Designing a minibinder for gamma-glutamylcyclotransferase

How can a helical binder grip a surface made mostly of loops, where hydrophobic side chains lie among charges and exposed backbone? This site on gamma-glutamylcyclotransferase from leotiomyceta poses that problem.

Target sequence: MSPTKPPQTLYFGYGSNLWLHQMHQRCPTSTYHGIARLKQFRWIINARGYANIVALQAETLTKTPSYENEVWGLIYSLSPKDEERLDRNEGVPVAYTKEMLEVEFWAVRDQDPPDVKGRSEMRSVLVYINRILVEADKPKTEYVFRMNMGIRDALAQGVPRGYVEQVMRNFIPEDESGGDGESGKELAMKQAEDFEDGL

Starting 85-residue minibinder: SRRERRRRQIAQLLAAVRALRRFMNTSDDPEELQEAFAELAERLRAVRQAQIEDGDPEELRARFEEVAIEVFRLFDRFRAKYGGR

Each variant is compared with the template, the best design so far. All structures and outcomes here are computed, and none is measured in a laboratory. Residues belong to the binder unless marked as the target's.

1. What follows from isoleucine in place of Gln9 and arginine in place of Phe75? Prediction: binding is far weaker, with no reliable placement of the binder. In the template, Gln9 on helix 1 hydrogen-bonds to the backbone of target Arg131, and Phe75 on helix 3 covers target Gly91, Val94 and Ala95. Losing the bond or bringing charge to that nonpolar patch could be responsible.

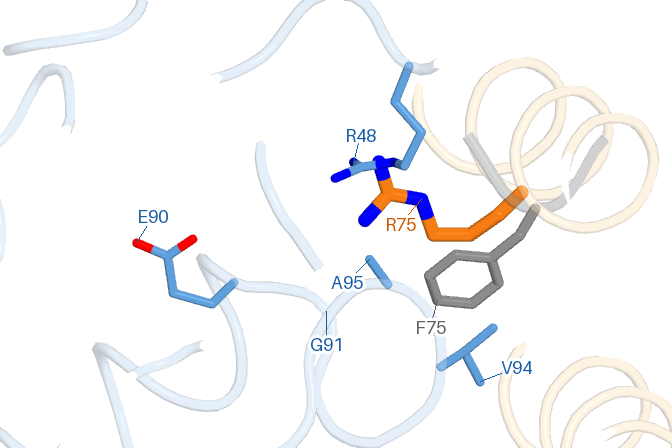
Arginine (orange) in place of Phe75 (gray), overlaid on the template's pose, with target Gly91, Val94 and Ala95 in blue. The close-ups each come from a single predicted structure, whose polar contacts are dashed; the text follows the consensus of the predictions, so the two can differ.

2. What about alanine in place of Leu14 and histidine in place of Phe72? Prediction: this variant outperforms in silico and becomes the template. On helix 3, His72 keeps its predecessor's packing against target Arg48 and Leu133 and adds hydrogen bonds to target Asn130 and the Val94 backbone. Gln12 also gains contact with target Ile132. Position 14 makes no lasting contact, so the polar ring is the likelier cause, though it is not tested alone.

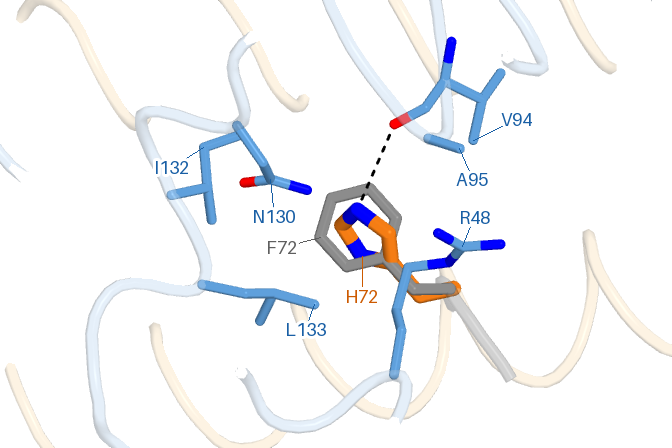
Histidine in place of Phe72, with target Arg48, Val94, Asn130 and Leu133.

3. Does valine in place of Phe23 matter? Prediction: affinity is essentially unchanged. Neither side chain at this helix 1 position consistently reaches the target.

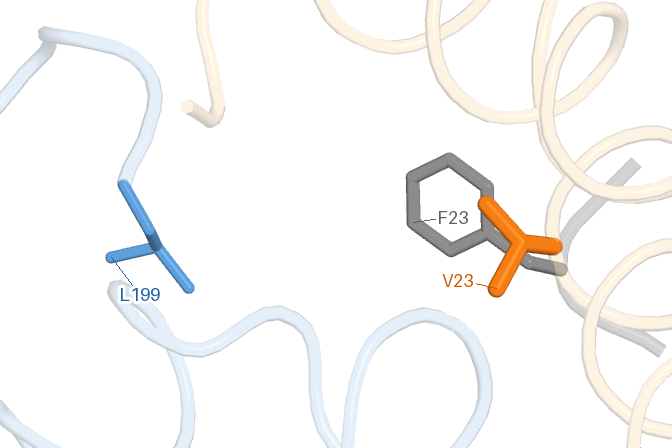
Valine in place of Phe23, with target Leu199.

4. How does arginine in place of Glu65 fare? Prediction: it matches the template in silico and is not kept. On helix 3, a like-charge pairing with target Glu135 becomes a salt bridge, but the apparent improvement brings no benefit, perhaps because water screens these charges.

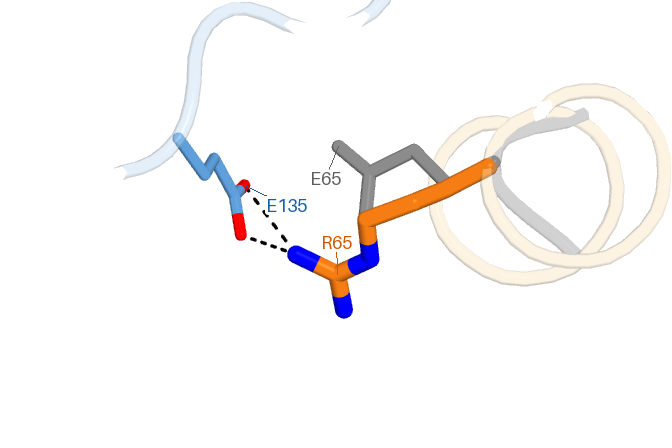
Arginine in place of Glu65, with target Glu135.

5. What comes of phenylalanine in place of Gln12, tyrosine in place of Phe23 and proline in place of Arg79? Prediction: affinity is much lower. Phe12 meets target Val94 and Ile132, and Tyr23 stays unengaged. The binder shifts, losing Leu13's packing on target Ile132 and the hydrogen bonds from Gln9, His72 and Arg79 to target backbone. The bulkier residue 12 or a proline distorting helix 3 may be responsible.

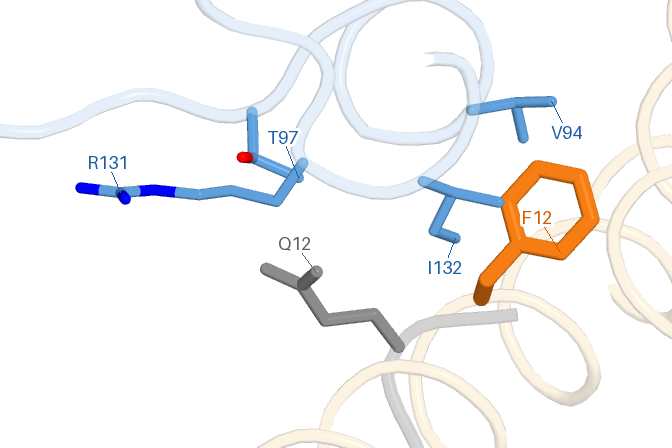
Phenylalanine in place of Gln12, with target Val94 and Ile132.

6. What does tryptophan in place of Asp76 do? Prediction: it is expected to reduce affinity sharply, and the binding arrangement becomes uncertain. Asp76 on helix 3 forms a salt bridge with target Arg48, which a large neutral ring cannot reproduce.

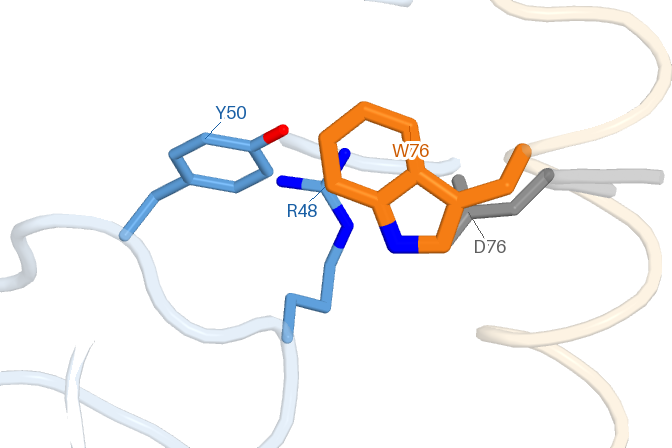
Tryptophan in place of Asp76, overlaid on the template's pose, with target Arg48 and Tyr50.

7. What about glutamine in place of Phe23 and methionine in place of Arg79? Prediction: binding stays comparable. Gln23 finds no steady partner. Met79 gives up the hydrogen bond to the backbone of target Asn89 and only grazes target Leu199, suggesting that this bond is dispensable here.

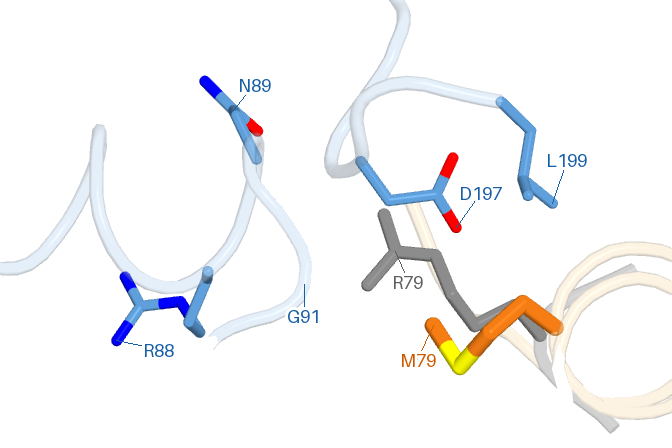
Methionine in place of Arg79, with target Asn89 and Leu199.

8. How do threonine in place of Asp76 and methionine in place of Tyr82 fare? Prediction: the variant greatly underperforms in silico. The salt bridge disappears, and His72 trades its hydrogen bonds to target Val94 and Asn130 for bonding to target Arg48. Position 82 has no stable contact, so the missing carboxylate is the likelier cause.

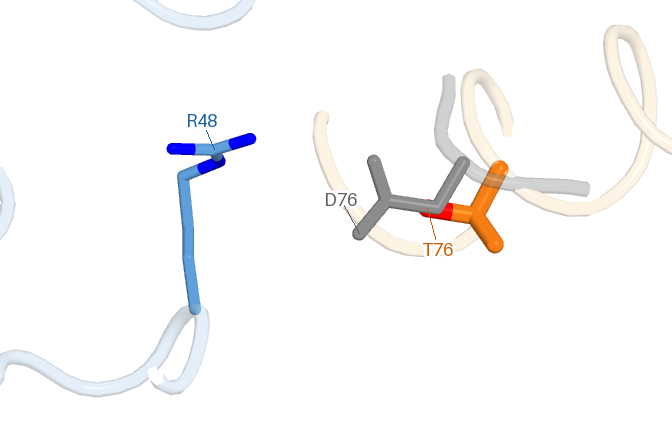
Threonine in place of Asp76, with target Arg48.

9. What follows from tyrosine in place of Phe23 and leucine in place of Phe75? Prediction: binding is much weaker, with no dependable bound structure. Leucine is hydrophobic but may cover target Gly91, Val94 and Ala95 less well than a flat ring. A cost from Tyr23 cannot be excluded.

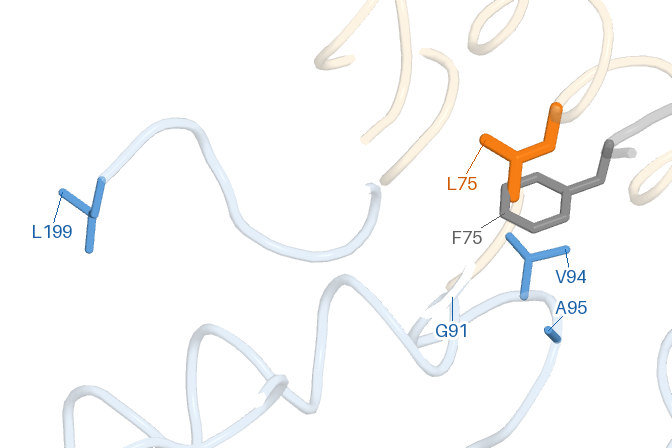
Leucine in place of Phe75, with target Gly91, Val94 and Ala95.

10. Do leucine in place of Arg61 and glutamate in place of Tyr82 matter? Prediction: affinity holds about level. Neither helix 3 position engages the target consistently before or after, which may explain why the charge changes are tolerated.

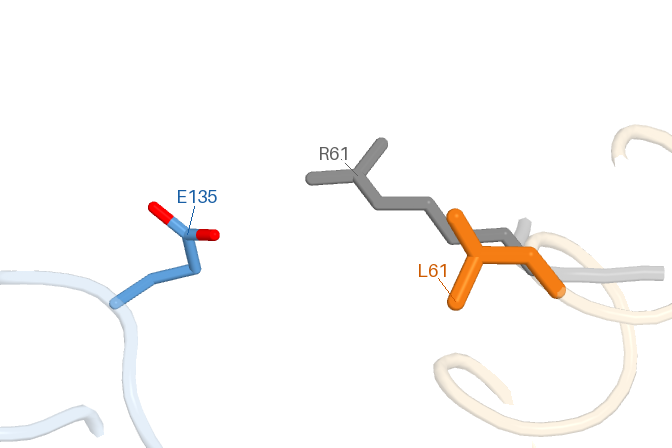
Leucine in place of Arg61, with target Glu135.

11. What does valine in place of Leu13 do? Prediction: affinity is far lower, and the binder cannot be placed reliably. Leu13 on helix 1 rests against target Ile132. Valine is shorter and less suited to a helix, so it probably fails to maintain that packing.

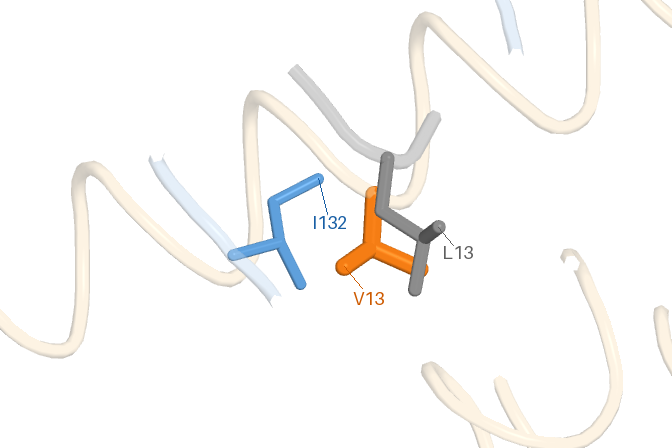
Valine in place of Leu13, with target Ile132.

12. How does methionine in place of Phe23 fare? Prediction: the mutation is expected to enhance affinity and joins the template. Met23 packs against target Val94, a contact phenylalanine does not make. A flexible, nonpolar chain plausibly fits where rigid rings, short valine and polar glutamine do not.

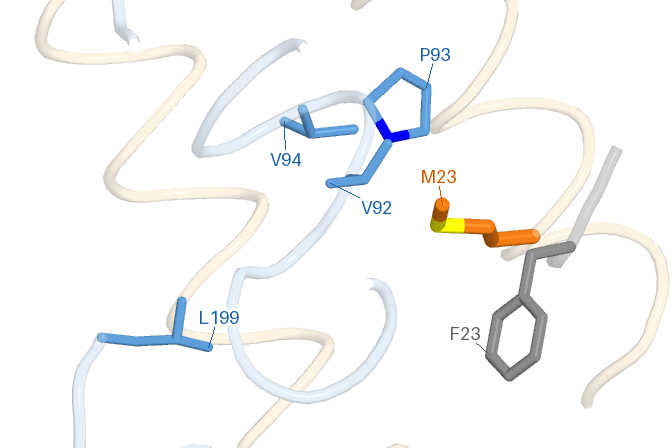
Methionine in place of Phe23, with target Val92, Pro93 and Val94.

13. What comes of isoleucine in place of Phe75 and tyrosine in place of Gly83? Prediction: the variant underperforms badly in silico, leaving its orientation unresolved. The ring over target Gly91, Val94 and Ala95 is again removed. Tyrosine also adds bulk late in helix 3, where glycine merely brushes target Glu196, so either mutation could contribute.

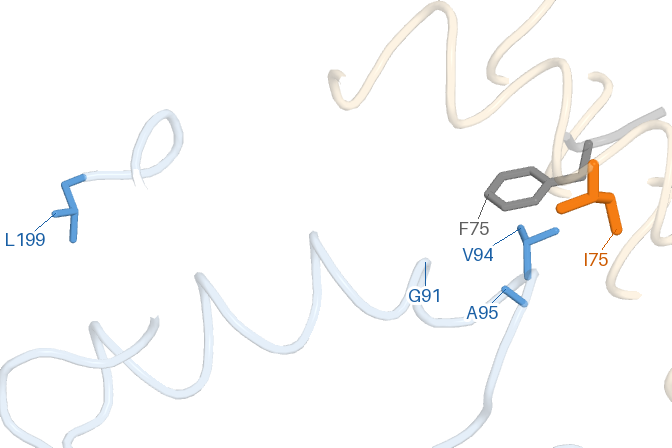
Isoleucine in place of Phe75, with target Gly91, Val94 and Ala95.

14. Do arginine in place of Ala15 and histidine in place of Phe37 matter? Prediction: binding is stronger, and both mutations are carried forward. These positions, on helices 1 and 2 respectively, lack steady target partners before and after, so the contacts do not explain the gain.

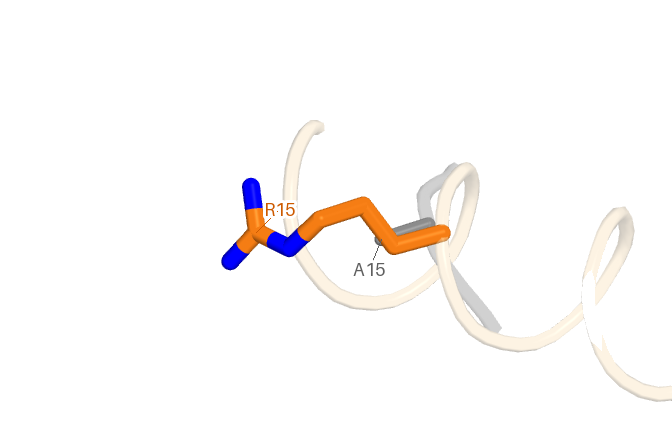
Arginine in place of Ala15, with no target residue near enough to draw.

15. What about leucine in place of Phe75 and methionine in place of Arg79? Prediction: the pair is expected to reduce affinity greatly. Leu75 retains target Val94 and Ala95 but loses target Gly91, while Met79 forfeits hydrogen bonds to the backbone of target Asn89 and Phe195. The binder moves, and Met23 leaves target Val94. Since variant 7 tolerates Met79, albeit on an earlier template, suspicion falls mainly on Leu75.

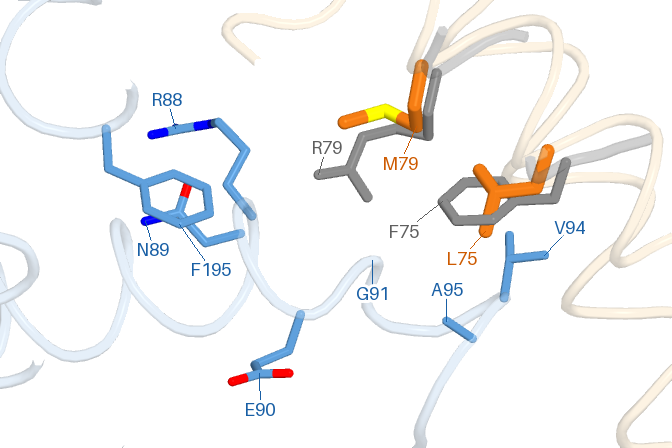
Leucine in place of Phe75 and methionine in place of Arg79, with target Asn89, Gly91, Val94, Ala95 and Phe195.

16. What follows from arginine in place of Ala11 and glutamate in place of Thr26? Prediction: binding is about the same. Neither the old nor the new side chains at these helix 1 positions hold a target contact.

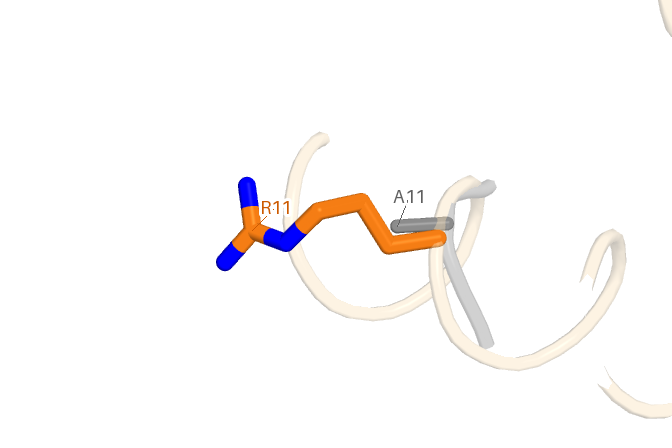
Arginine in place of Ala11, with no target residue near enough to draw.

17. How do alanine in place of Gln12, histidine in place of Glu65 and valine in place of Ile69 fare? Prediction: affinity is higher, and all three enter the template. Ala12 still meets target Ile132, Val69 still skims target Ala47 and Leu133, and His65 lies against target Glu135 without the former like charge. Arg5 now reaches target Gln57, and Arg61 reaches target Glu135. Gln9 switches backbone partners from target Arg131 to Ile132, while Ala16 loses target Val94. Smaller side chains and less repulsion may help the helices settle, but no mutation can be credited alone.

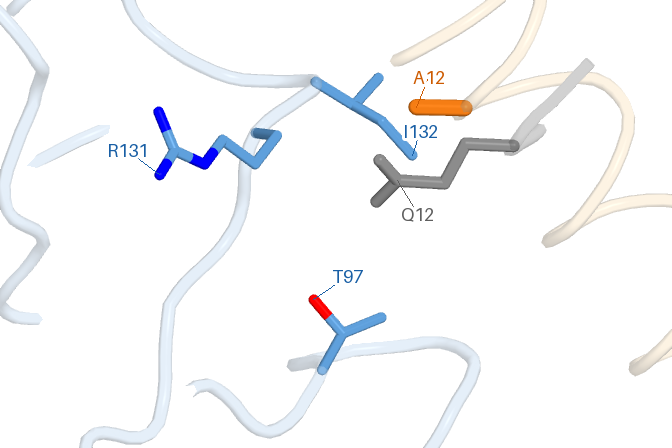
Alanine in place of Gln12, with target Arg131 and Ile132.

18. What comes of tyrosine in place of Phe64, isoleucine in place of Ala68 and glutamate in place of Arg79? Prediction: binding is far weaker, and no convincing complex emerges. On the template's helix 3, Phe64 packs against target Ile132 and Ala68 lightly touches target Ile132 and Leu133, so larger residues may crowd that loop. Glutamate also cannot donate Arg79's hydrogen bond to the backbone of target Asn89. These effects cannot be separated.

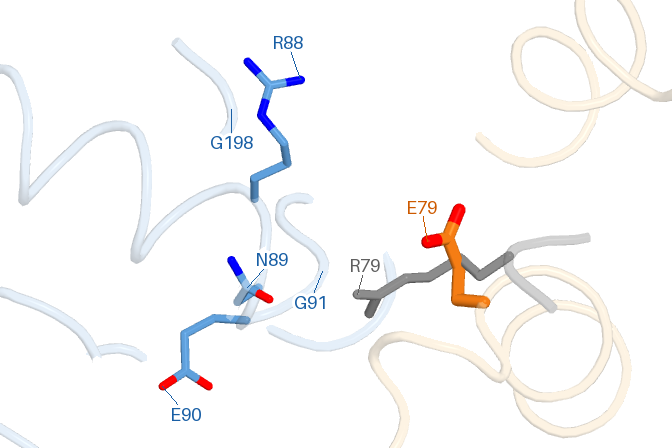
Glutamate in place of Arg79, with target Arg88, Asn89 and Glu90.

The best design is variant 17, which also inherits the mutations of variants 2, 12 and 14. Its interface is modelled with confidence, and its predicted binding is far stronger than the starting design's.

Final sequence: SRRERRRRQIAALARAVRALRRMMNTSDDPEELQEAHAELAERLRAVRQAQIEDGDPEELRARFHEVAVEVHRLFDRFRAKYGGR

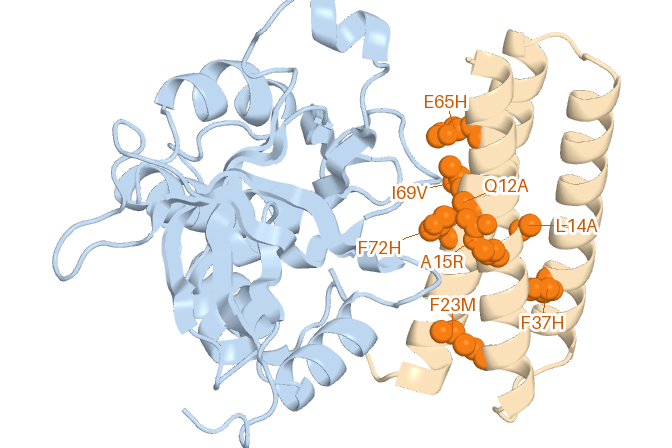
The final complex, with the target pale blue, the binder pale orange and side chains that differ from the start as orange spheres.

What does this target want? The predictions favor hydrophobic packing around target Ile132 from Leu13 and Phe64, an aromatic ring at position 75 over target Gly91, Val94 and Ala95, and flexible Met23 beside target Val94. Among polar contacts, they favor His72 hydrogen-bonding to target Asn130 and Asp76 pairing with target Arg48. Gln9 against target backbone, and Arg61 and His65 beside target Glu135, complete the arrangement, though their individual value is less certain.

The predictions argue against shortening Leu13 or giving up the carboxylate at position 76. From combined mutations only, they also discourage replacing Phe75, adding bulk at positions 12, 64 or 68, and putting proline or glutamate at position 79.